Scientist: The target is arsenate reductase from Thermobifida halotolerans: MAEFDLLLATGMRAVARPEPSRLRLALDPAHESAARDLADRESRCCPFFTFAFTRYGGRLLVEVSVPDPRVPVLDALADRAVAVLRGASR

The starting design is an antibody Fv: VH: QVQLQQPGTDLVKPGASVKLSCKASGYTSTFSAMHWVKQRPGQGLEWIGNIFTDDGDVNQNEKFKNKATLTVDKSSSTAYMHLSSLTSEDSAVYYCAILRRDGDYWGQGTTLTVSS VL: DIVMTQSQKFMSTSVGDRVSVTCKASQNINNRVAWYQQKPGQSPKALIYSASNRHSGVPDRFTGSGSGTDFTLTISDVQSEDLTEYFCEQYRWLPFTFGGGTKLEIK

Structure prediction before any mutation:
């Protein structure tokens, strides 16, 4: 989670929650390698995470999905992302 | 330390457009989110959206998608909100703000009056 | 959109009293609540963030509490300058939304 906070603070520009089990983050494409490395480590630790990466409109879109019973874990990540969006500062 | 300066009033006719300004000073970060908030008497506060001052990325309340356009001019440290197709419902005080855990900073607000 | 309800638009109190302003969210917002004070003709002033944390320079008589959907701003030992309007804000879900406000008046 600390690595997610760092990534969100330096690269995240937008957040959406299409469904309770799906979180979409828009990151700076310069952070793609770090984001993919993090996703690999989280998937090994916590295999209920699914990560999808798409480049769109000059952004890196990262979609994080969990099964319905794990929605509270995704809520915690989403809460951090929205808090960063509200008070983003470097 | 951070100060946000807004013009005090603006009077415009229905159907026109207006561009409201918010100039930041005392600002030490090149990266921040500038928020815009609308306040009508009896309606409380409404979040319009925010804009990142480094690259101009916008997050906007869907309610204001076709009403407000947010921009920044980095060289003058000024954020702008363009309001189009003005009606009496757009008469309000409009605030700009930087909302952070270490402190909130609000402009004094611009009172916009839309009147024939 | 999350509706933030401040059920009392007006509350009467006296200097020295203890008063509680309530705010209810239409769904769980954890602790992502801010409280604001607004005096007539002035911009909002932030009092509380994360439901219970006072901003620097905010007097100790202002206390935030609650989590989930029910939140309270308590003012102990009310001063004359506190007789003004208070708003809650949720910032868990976009768009951020505000309560309708509660005006404290002299009894």
């Amino acid at each position: 989670m600390a690595e997610f906070d760092l990534l969100l603070a330096t690269g995240m520009r937008a957040v959406a929650r299409p469904e309770p089990s799906r979180l979409r983050l828009a990151l700076d494409p310069a952070h793609e390698s770090a984001a993919r490395d993090l996703a690999d480590r989280e998937s090994r630790c916590c295999p209920f995470f699914t990560f999808a990466f798409t480049r769109y409109g000059g952004r890196l879109l990262v979609e994080v999905s969990v099964p319905d019973p794990r929605v509270p874990v995704l809520d915690a990540l989403a809460d951090r992302a929205v808090a960063v969006l509200r008070g983003a500062s470097r | 330390q951070v100060q946000l300066q807004q013009p005090g009033t603006d009077l415009v006719k229905p159907g026109a457009s207006v561009k409201l300004s918010c100039k930041a000073s005392g600002y030490t970060s090149t990266f921040s989110a500038m928020h815009w908030v609308k306040q009508r008497p009896g309606q409380g506060l409404e979040w319009i959206g925010n804009i990142f001052t480094d690259d101009g990325d916008v997050n906007q309340n869907e309610k204001f998608k076709n009403k407000a356009t947010l921009t920044v001019d980095k060289s003058s440290s000024t954020a702008y909100m363009h309001l189009s197709s003005l009606t009496s419902e757009d008469s309000a005080v409009y605030y700009c703000a930087i909302l952070r855990r270490d402190g909130d900073y609000w402009g004094q607000g611009t009172t916009l009056t839309v009147s024939s | 959109d999350i509706v933030m309800t401040q059920s009392q638009k007006f509350m009467s109190t006296s200097v020295g009293d203890r008063v509680s302003v309530t705010c209810k969210a239409s769904q769980n917002i954890n602790n992502r609540v801010a409280w604001y004070q607004q005096k007539p003709g002035q911009s909002p002033k932030a009092l509380i963030y994360s439901a219970s944390n006072r901003h620097s320079g905010v007097p100790d008589r202002f206390t935030g509490s609650g989590s989930g959907t029910d939140f309270t701003l308590t003012i102990s030992d009310v001063q004359s300058e506190d007789l003004t309007e208070y708003f809650c804000e949720q910032y868990r879900w976009l768009p951020f939304t505000f309560g309708g406000g509660t005006k404290l008046e002299i009894k």

How does it sit?

Colleague: All structures and outcomes here are computed predictions, not measurements. Numbering runs sequentially along each chain; H: and L: mark the binder's heavy and light chains, and unprefixed residues are the target's.

The Fv covers the target's last helix and a nearby strand. Arg86 forms a salt bridge with L:Glu89 and a hydrogen bond with L:Tyr36, flanked by L:Tyr91, L:Phe96 and H:Leu99. Aspartates in CDR-H2 pair with Arg13 and Arg59, while L:Arg92 pairs with Asp75 and Asp79. This is our initial template, meaning the best design so far.

Scientist: Going by the predictions, would I regret ordering H:S29F with H:F31Y and L:N30A?

Colleague: Probably; predicted binding gets worse. In CDR-H1, H:Ser29 hydrogen-bonds to the Arg90 backbone and H:Phe31 lies against Ala88 through Arg90. In CDR-L1, L:Asn30 hydrogen-bonds to Asp79. Removing those polar side chains may matter, but the mutant has no reliable placement, and no single edit can be blamed.

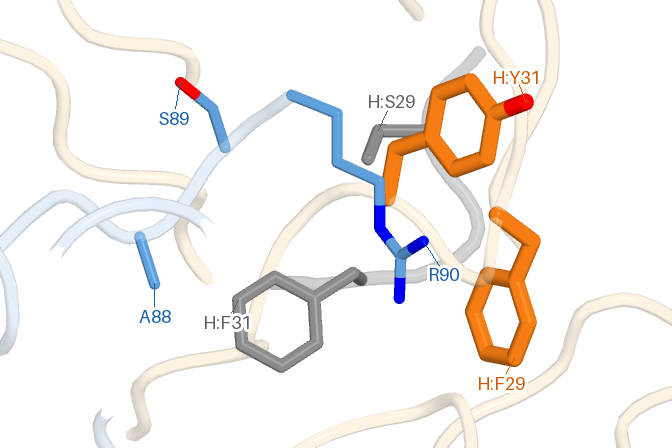
H:F31Y and H:S29F near Ala88, Ser89 and Arg90, with old side chains gray, new ones orange and target residues blue. These views use one predicted model apiece and draw its polar contacts as dashes; the text follows the consensus of the predictions, so the two can differ.

Scientist: Is predicted binding worse or better with H:L99T, L:R32Y and L:E89D?

Colleague: Worse. H:Leu99 and L:Glu89 both hold Arg86, while L:Arg32 only grazes the helix. Threonine offers less nonpolar surface, and aspartate has a shorter reach, so the Arg86 pocket may suffer. That is only an inference, since the mutant's position is uncertain.

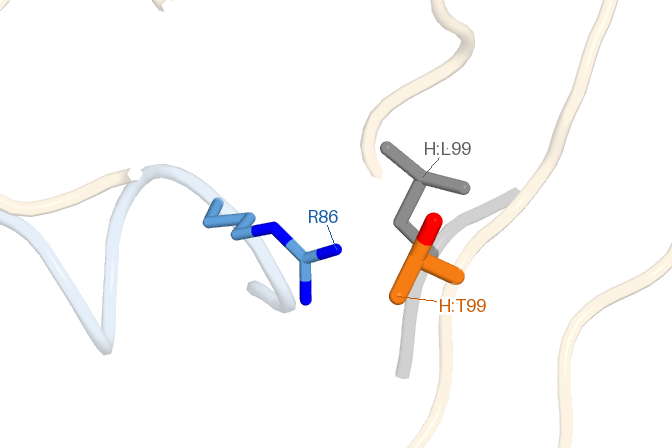
H:L99T beside Arg86, with the mutant laid onto the earlier design's pose.

Scientist: Is the mutant with H:F52W, H:V58T and H:R101L expected to bind worse than the template?

Colleague: No, it is predicted to bind better. In CDR-H2, H:Phe52 rested against Arg13, Leu85 and Ala88. Tryptophan, whose ring carries an NH donor, hydrogen-bonds to the Arg13 backbone and lies against Arg13 and Arg90. In CDR-H3, H:Leu101 meets Ala88, which H:Phe31 releases; the old arginine had no stable contact. Neither residue at H:58 engages the target steadily. The edits share the credit and all enter the template.

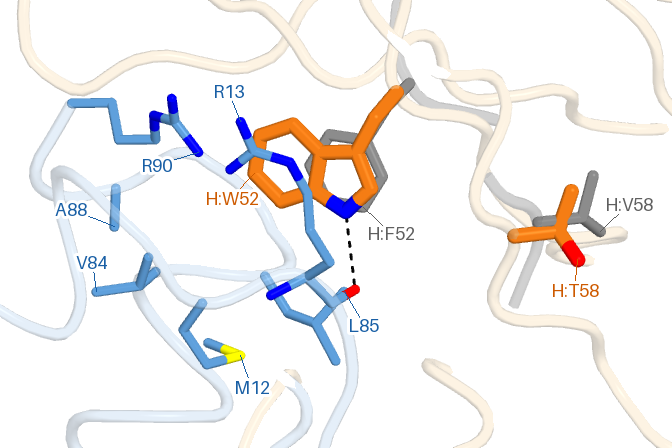
H:F52W and H:V58T with Met12, Arg13, Val84, Leu85, Ala88 and Arg90.

Scientist: Is H:D54Y something I'd regret ordering?

Colleague: Probably; predicted binding gets far worse. In the current template, H:Asp54 in CDR-H2 forms a salt bridge with Arg13. Tyrosine removes the charge and adds bulk, and no dependable arrangement emerges.

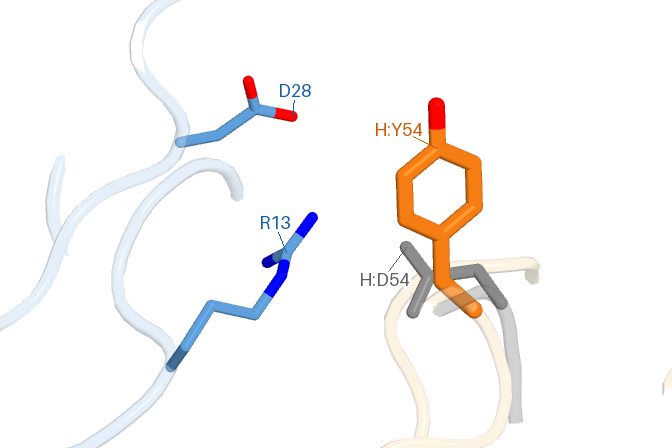
H:D54Y with Arg13 and Asp28.

Scientist: Is modelled binding worse or better with H:D54I?

Colleague: Far worse, again without a trustworthy pose. An aromatic and a smaller aliphatic replacement both fare badly, which suggests that the carboxylate facing Arg13 is what matters.

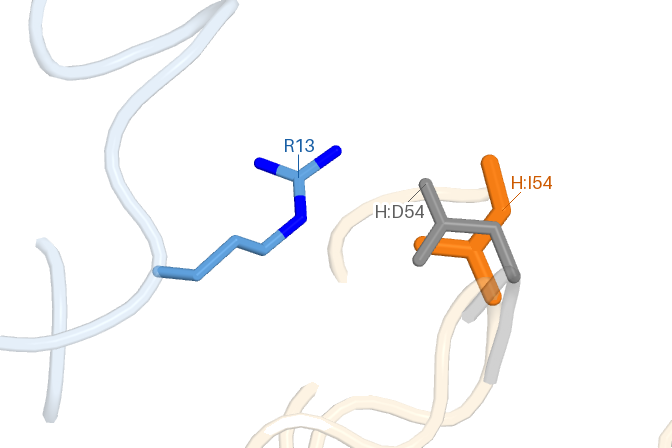
H:D54I beside Arg13.

Scientist: Does the mutant with H:F31Y, H:L101R and L:R32S look like a worse binder than the template?

Colleague: Yes, it is predicted to be far worse. H:Phe31 lies against Arg90, H:Leu101 against Ala88, and L:Arg32 brushes Asp79 and Ala83. Restoring a charge beside nonpolar Ala88 could hurt, but the mutant cannot be placed confidently, so the cause stays open.

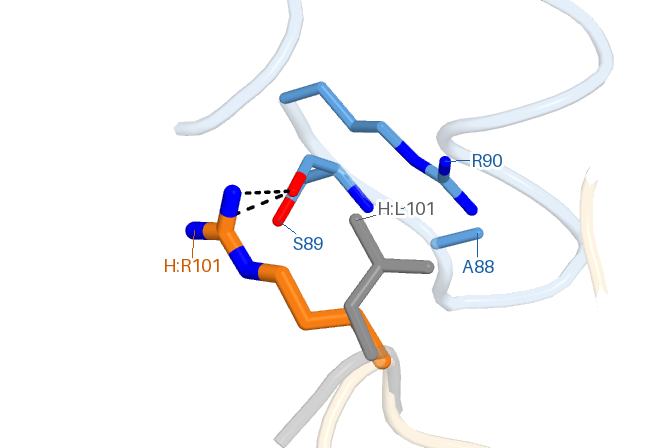
H:L101R with Ala88, Ser89 and Arg90.

Scientist: Would I regret ordering H:A33Q?

Colleague: No, it greatly improves predicted binding. H:Ala33 in CDR-H1 only skims Leu85. Glutamine lies along Leu85 and hydrogen-bonds to the Val84 backbone, plausibly because its amide can reach carbonyls left exposed at the helix end.

The neighbors adjust too. H:His35 moves its hydrogen bond from the Arg86 backbone to that of Leu85, which H:Asn50 releases. H:Trp52 gains contact with Val84, and H:Leu101 bonds backbone to backbone with Arg86. This mutant becomes the template.

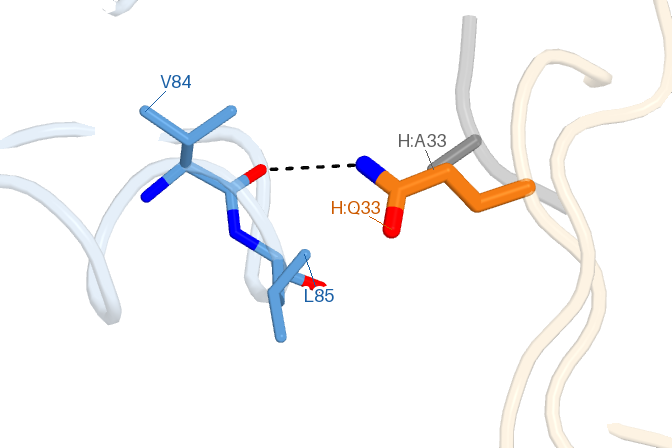
H:A33Q with Val84 and Leu85.

Scientist: Is predicted binding worse or better with H:W52F, H:D55N and L:N30R?

Colleague: Far worse. H:Phe52 gives up the Arg13 backbone bond and the Val84 contact, and neutral H:Asn55 loses the aspartate's salt bridge to Arg13. L:Arg30 turns a hydrogen bond with Asp79 into a salt bridge, but that apparently cannot compensate.

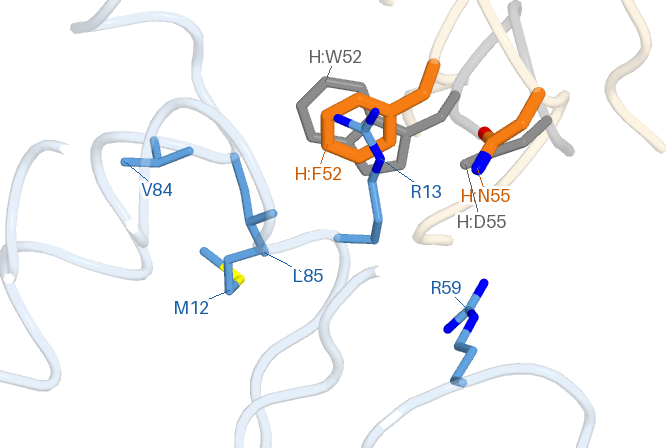
H:W52F and H:D55N with Met12, Arg13, Arg59, Val84 and Leu85.

Scientist: Is H:W52F alone expected to bind worse than the template?

Colleague: Yes, far worse in the prediction. Phenylalanine still touches Arg13 and Leu85, but has no donor for the Arg13 backbone and misses Val84. Backbone bonds from H:Asn59 to Val15 and H:Leu101 to Arg86 also disappear. Tryptophan's size and NH probably help seat the strand and helix together.

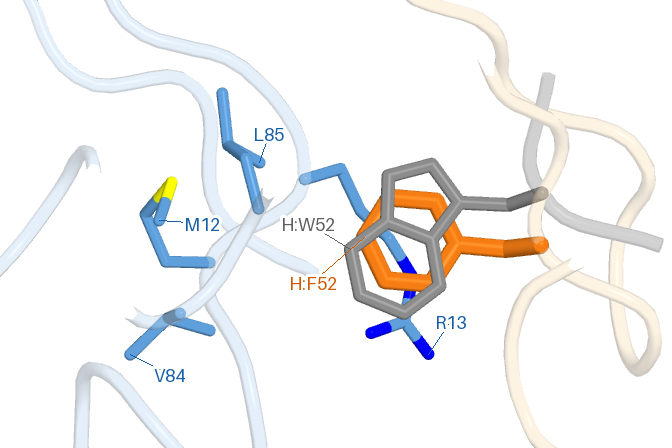
H:W52F with Met12, Arg13, Val84 and Leu85.

Scientist: Is L:R32Y an order I'd regret?

Colleague: Probably; predicted binding gets far worse. In this template, L:Arg32 in CDR-L1 hydrogen-bonds to the Asp79 backbone. Tyrosine merely leans on Asp79, and L:Trp93 leaves Val15 and Ala16 while gaining Asp75. A long, positive donor seems better suited to this acidic stretch.

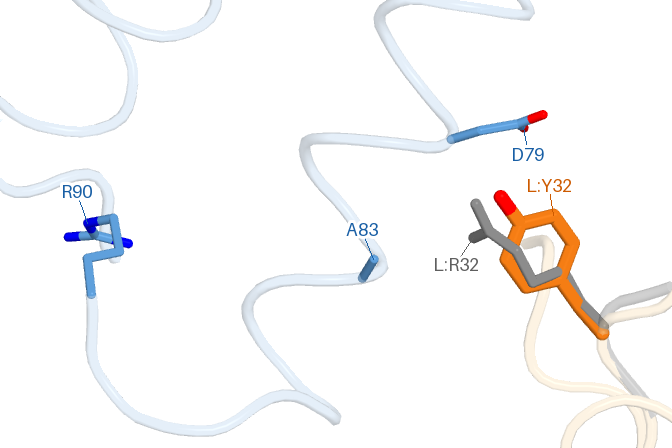
L:R32Y with Asp79, Ala83 and Arg90.

Scientist: Is modelled binding worse or better with H:W52F, L:N30R and L:F96Y?

Colleague: Worse. H:Phe52 again lacks the Arg13 backbone bond, while L:Arg30 pairs with Asp79. In CDR-L3, L:Tyr96 keeps Arg86 but loses the phenylalanine's contact with Val82. H:Gln33 switches its bond from Val84 to Leu85, and H:Asp55 nears the like-charged Asp28. The drop is milder than with H:W52F alone, though the contacts don't clearly explain why.

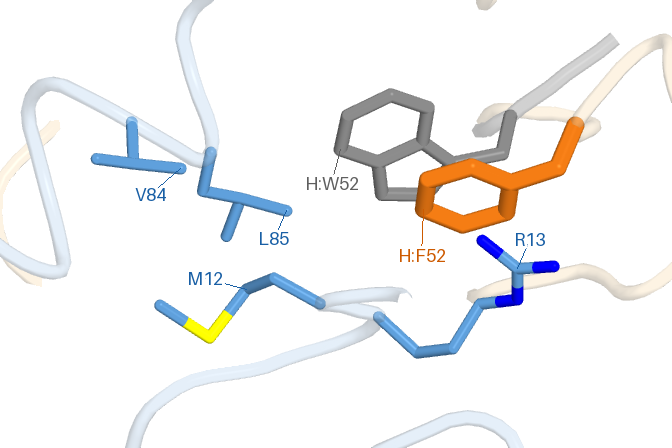
H:W52F with Met12, Arg13, Val84 and Leu85.

Scientist: Is the H:R100K mutant predicted to bind worse than the template?

Colleague: Yes, it is worse. H:Arg100 in CDR-H3 rests against Gly87, whereas lysine hardly reaches Arg86 or Gly87, and neighboring H:Leu101 loses its backbone bond to Arg86. The charge is unchanged, so arginine's broad, flat end probably matters.

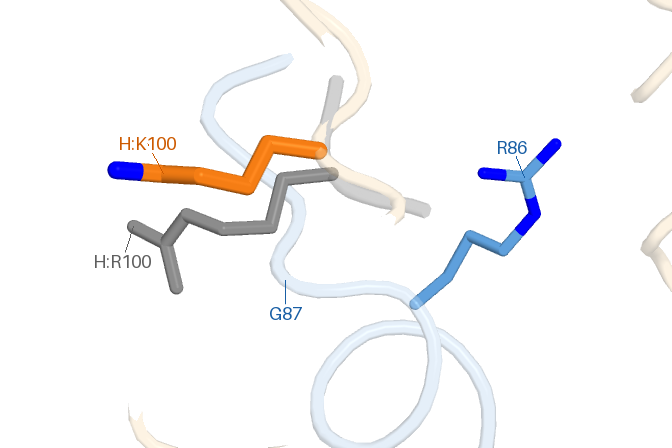
H:R100K with Arg86 and Gly87.

Scientist: Would I regret ordering H:Q33L with H:W52F and L:R32S?

Colleague: Probably; expected binding gets far worse. H:Leu33 keeps the Leu85 contact, but its side chain cannot hydrogen-bond to Val84. H:Phe52 loses the bond to Arg13, and L:Ser32 the one to Asp79. Since H:W52F is costly by itself, the leucine's share is unknown.

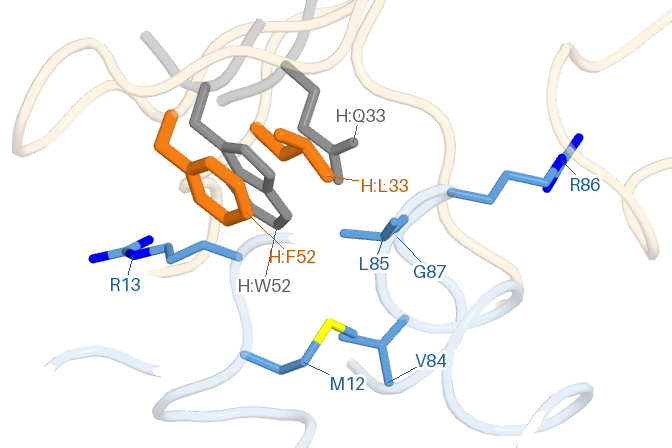
H:W52F and H:Q33L with Met12, Arg13 and Val84 through Gly87.

Scientist: Is predicted binding worse or better with H:N50W, L:E89W and L:F96W?

Colleague: Far worse. H:Asn50 lightly touches Leu85, L:Glu89 pairs with Arg86, and L:Phe96 lies against Val82 and Arg86. The tryptophans remove Arg86's charge partner and may crowd its pocket, though no credible pose is available to check.

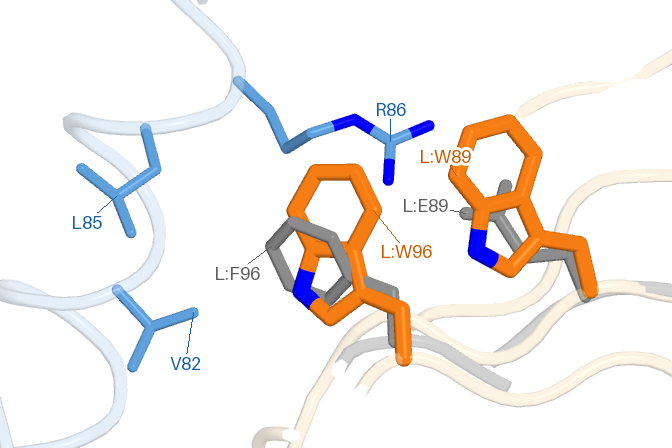
L:F96W and L:E89W with Val82, Leu85 and Arg86, the mutant laid onto the earlier design's pose.

Scientist: Is L:R32S alone expected to bind worse than the template?

Colleague: Yes, it is predicted to be far worse. Serine loses the Asp79 backbone bond and only brushes Val82. The binder shifts, and H:Gln33 trades its Val84 bond for one to Leu85. As with tyrosine, losing arginine's reach and charge seems to disturb contacts well beyond this position.

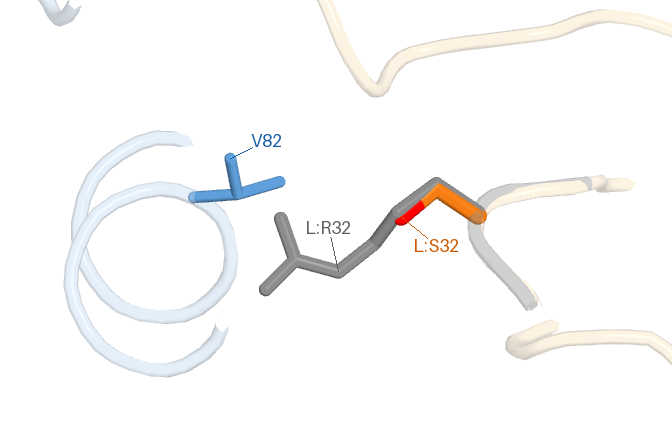
L:R32S with Val82, the old binder laid onto the new pose.

Scientist: Which design is best overall?

Colleague: The template carrying H:A33Q, H:F52W, H:V58T and H:R101L: VH: QVQLQQPGTDLVKPGASVKLSCKASGYTSTFSQMHWVKQRPGQGLEWIGNIWTDDGDTNQNEKFKNKATLTVDKSSSTAYMHLSSLTSEDSAVYYCAILRLDGDYWGQGTTLTVSS VL: DIVMTQSQKFMSTSVGDRVSVTCKASQNINNRVAWYQQKPGQSPKALIYSASNRHSGVPDRFTGSGSGTDFTLTISDVQSEDLTEYFCEQYRWLPFTFGGGTKLEIK

It is predicted to bind far better than the start, with moderate confidence in the interface.

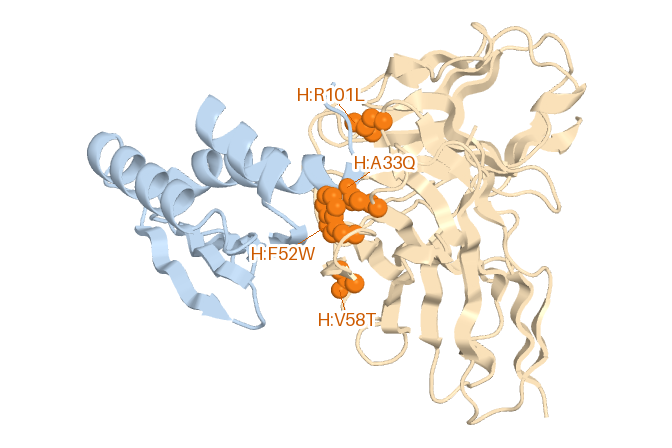
The whole final complex, target pale blue and binder pale orange, with side chains that differ from the start as orange spheres.

Scientist: So what does this target want from a binder?

Colleague: The predictions favor hydrogen bonds to its backbone from side chains with enough reach: H:Gln33 to Val84, H:Trp52 to Arg13 and L:Arg32 to Asp79. They also favor acidic H:Asp54 facing Arg13, and arginine over lysine at H:100 beside Gly87.

Some features have less direct support, because they were only changed in combination. These include H:Asp55 at Arg13, H:Leu101 against Ala88, and the Arg86 pocket, where L:Glu89 supplies the charge and H:Leu99 and L:Phe96 the nonpolar walls.

The predictions argue against replacing H:Asp54 with hydrophobic residues, shrinking H:Trp52 to phenylalanine, exchanging L:Arg32 for serine or tyrosine and, more tentatively, adding bulk around Arg86.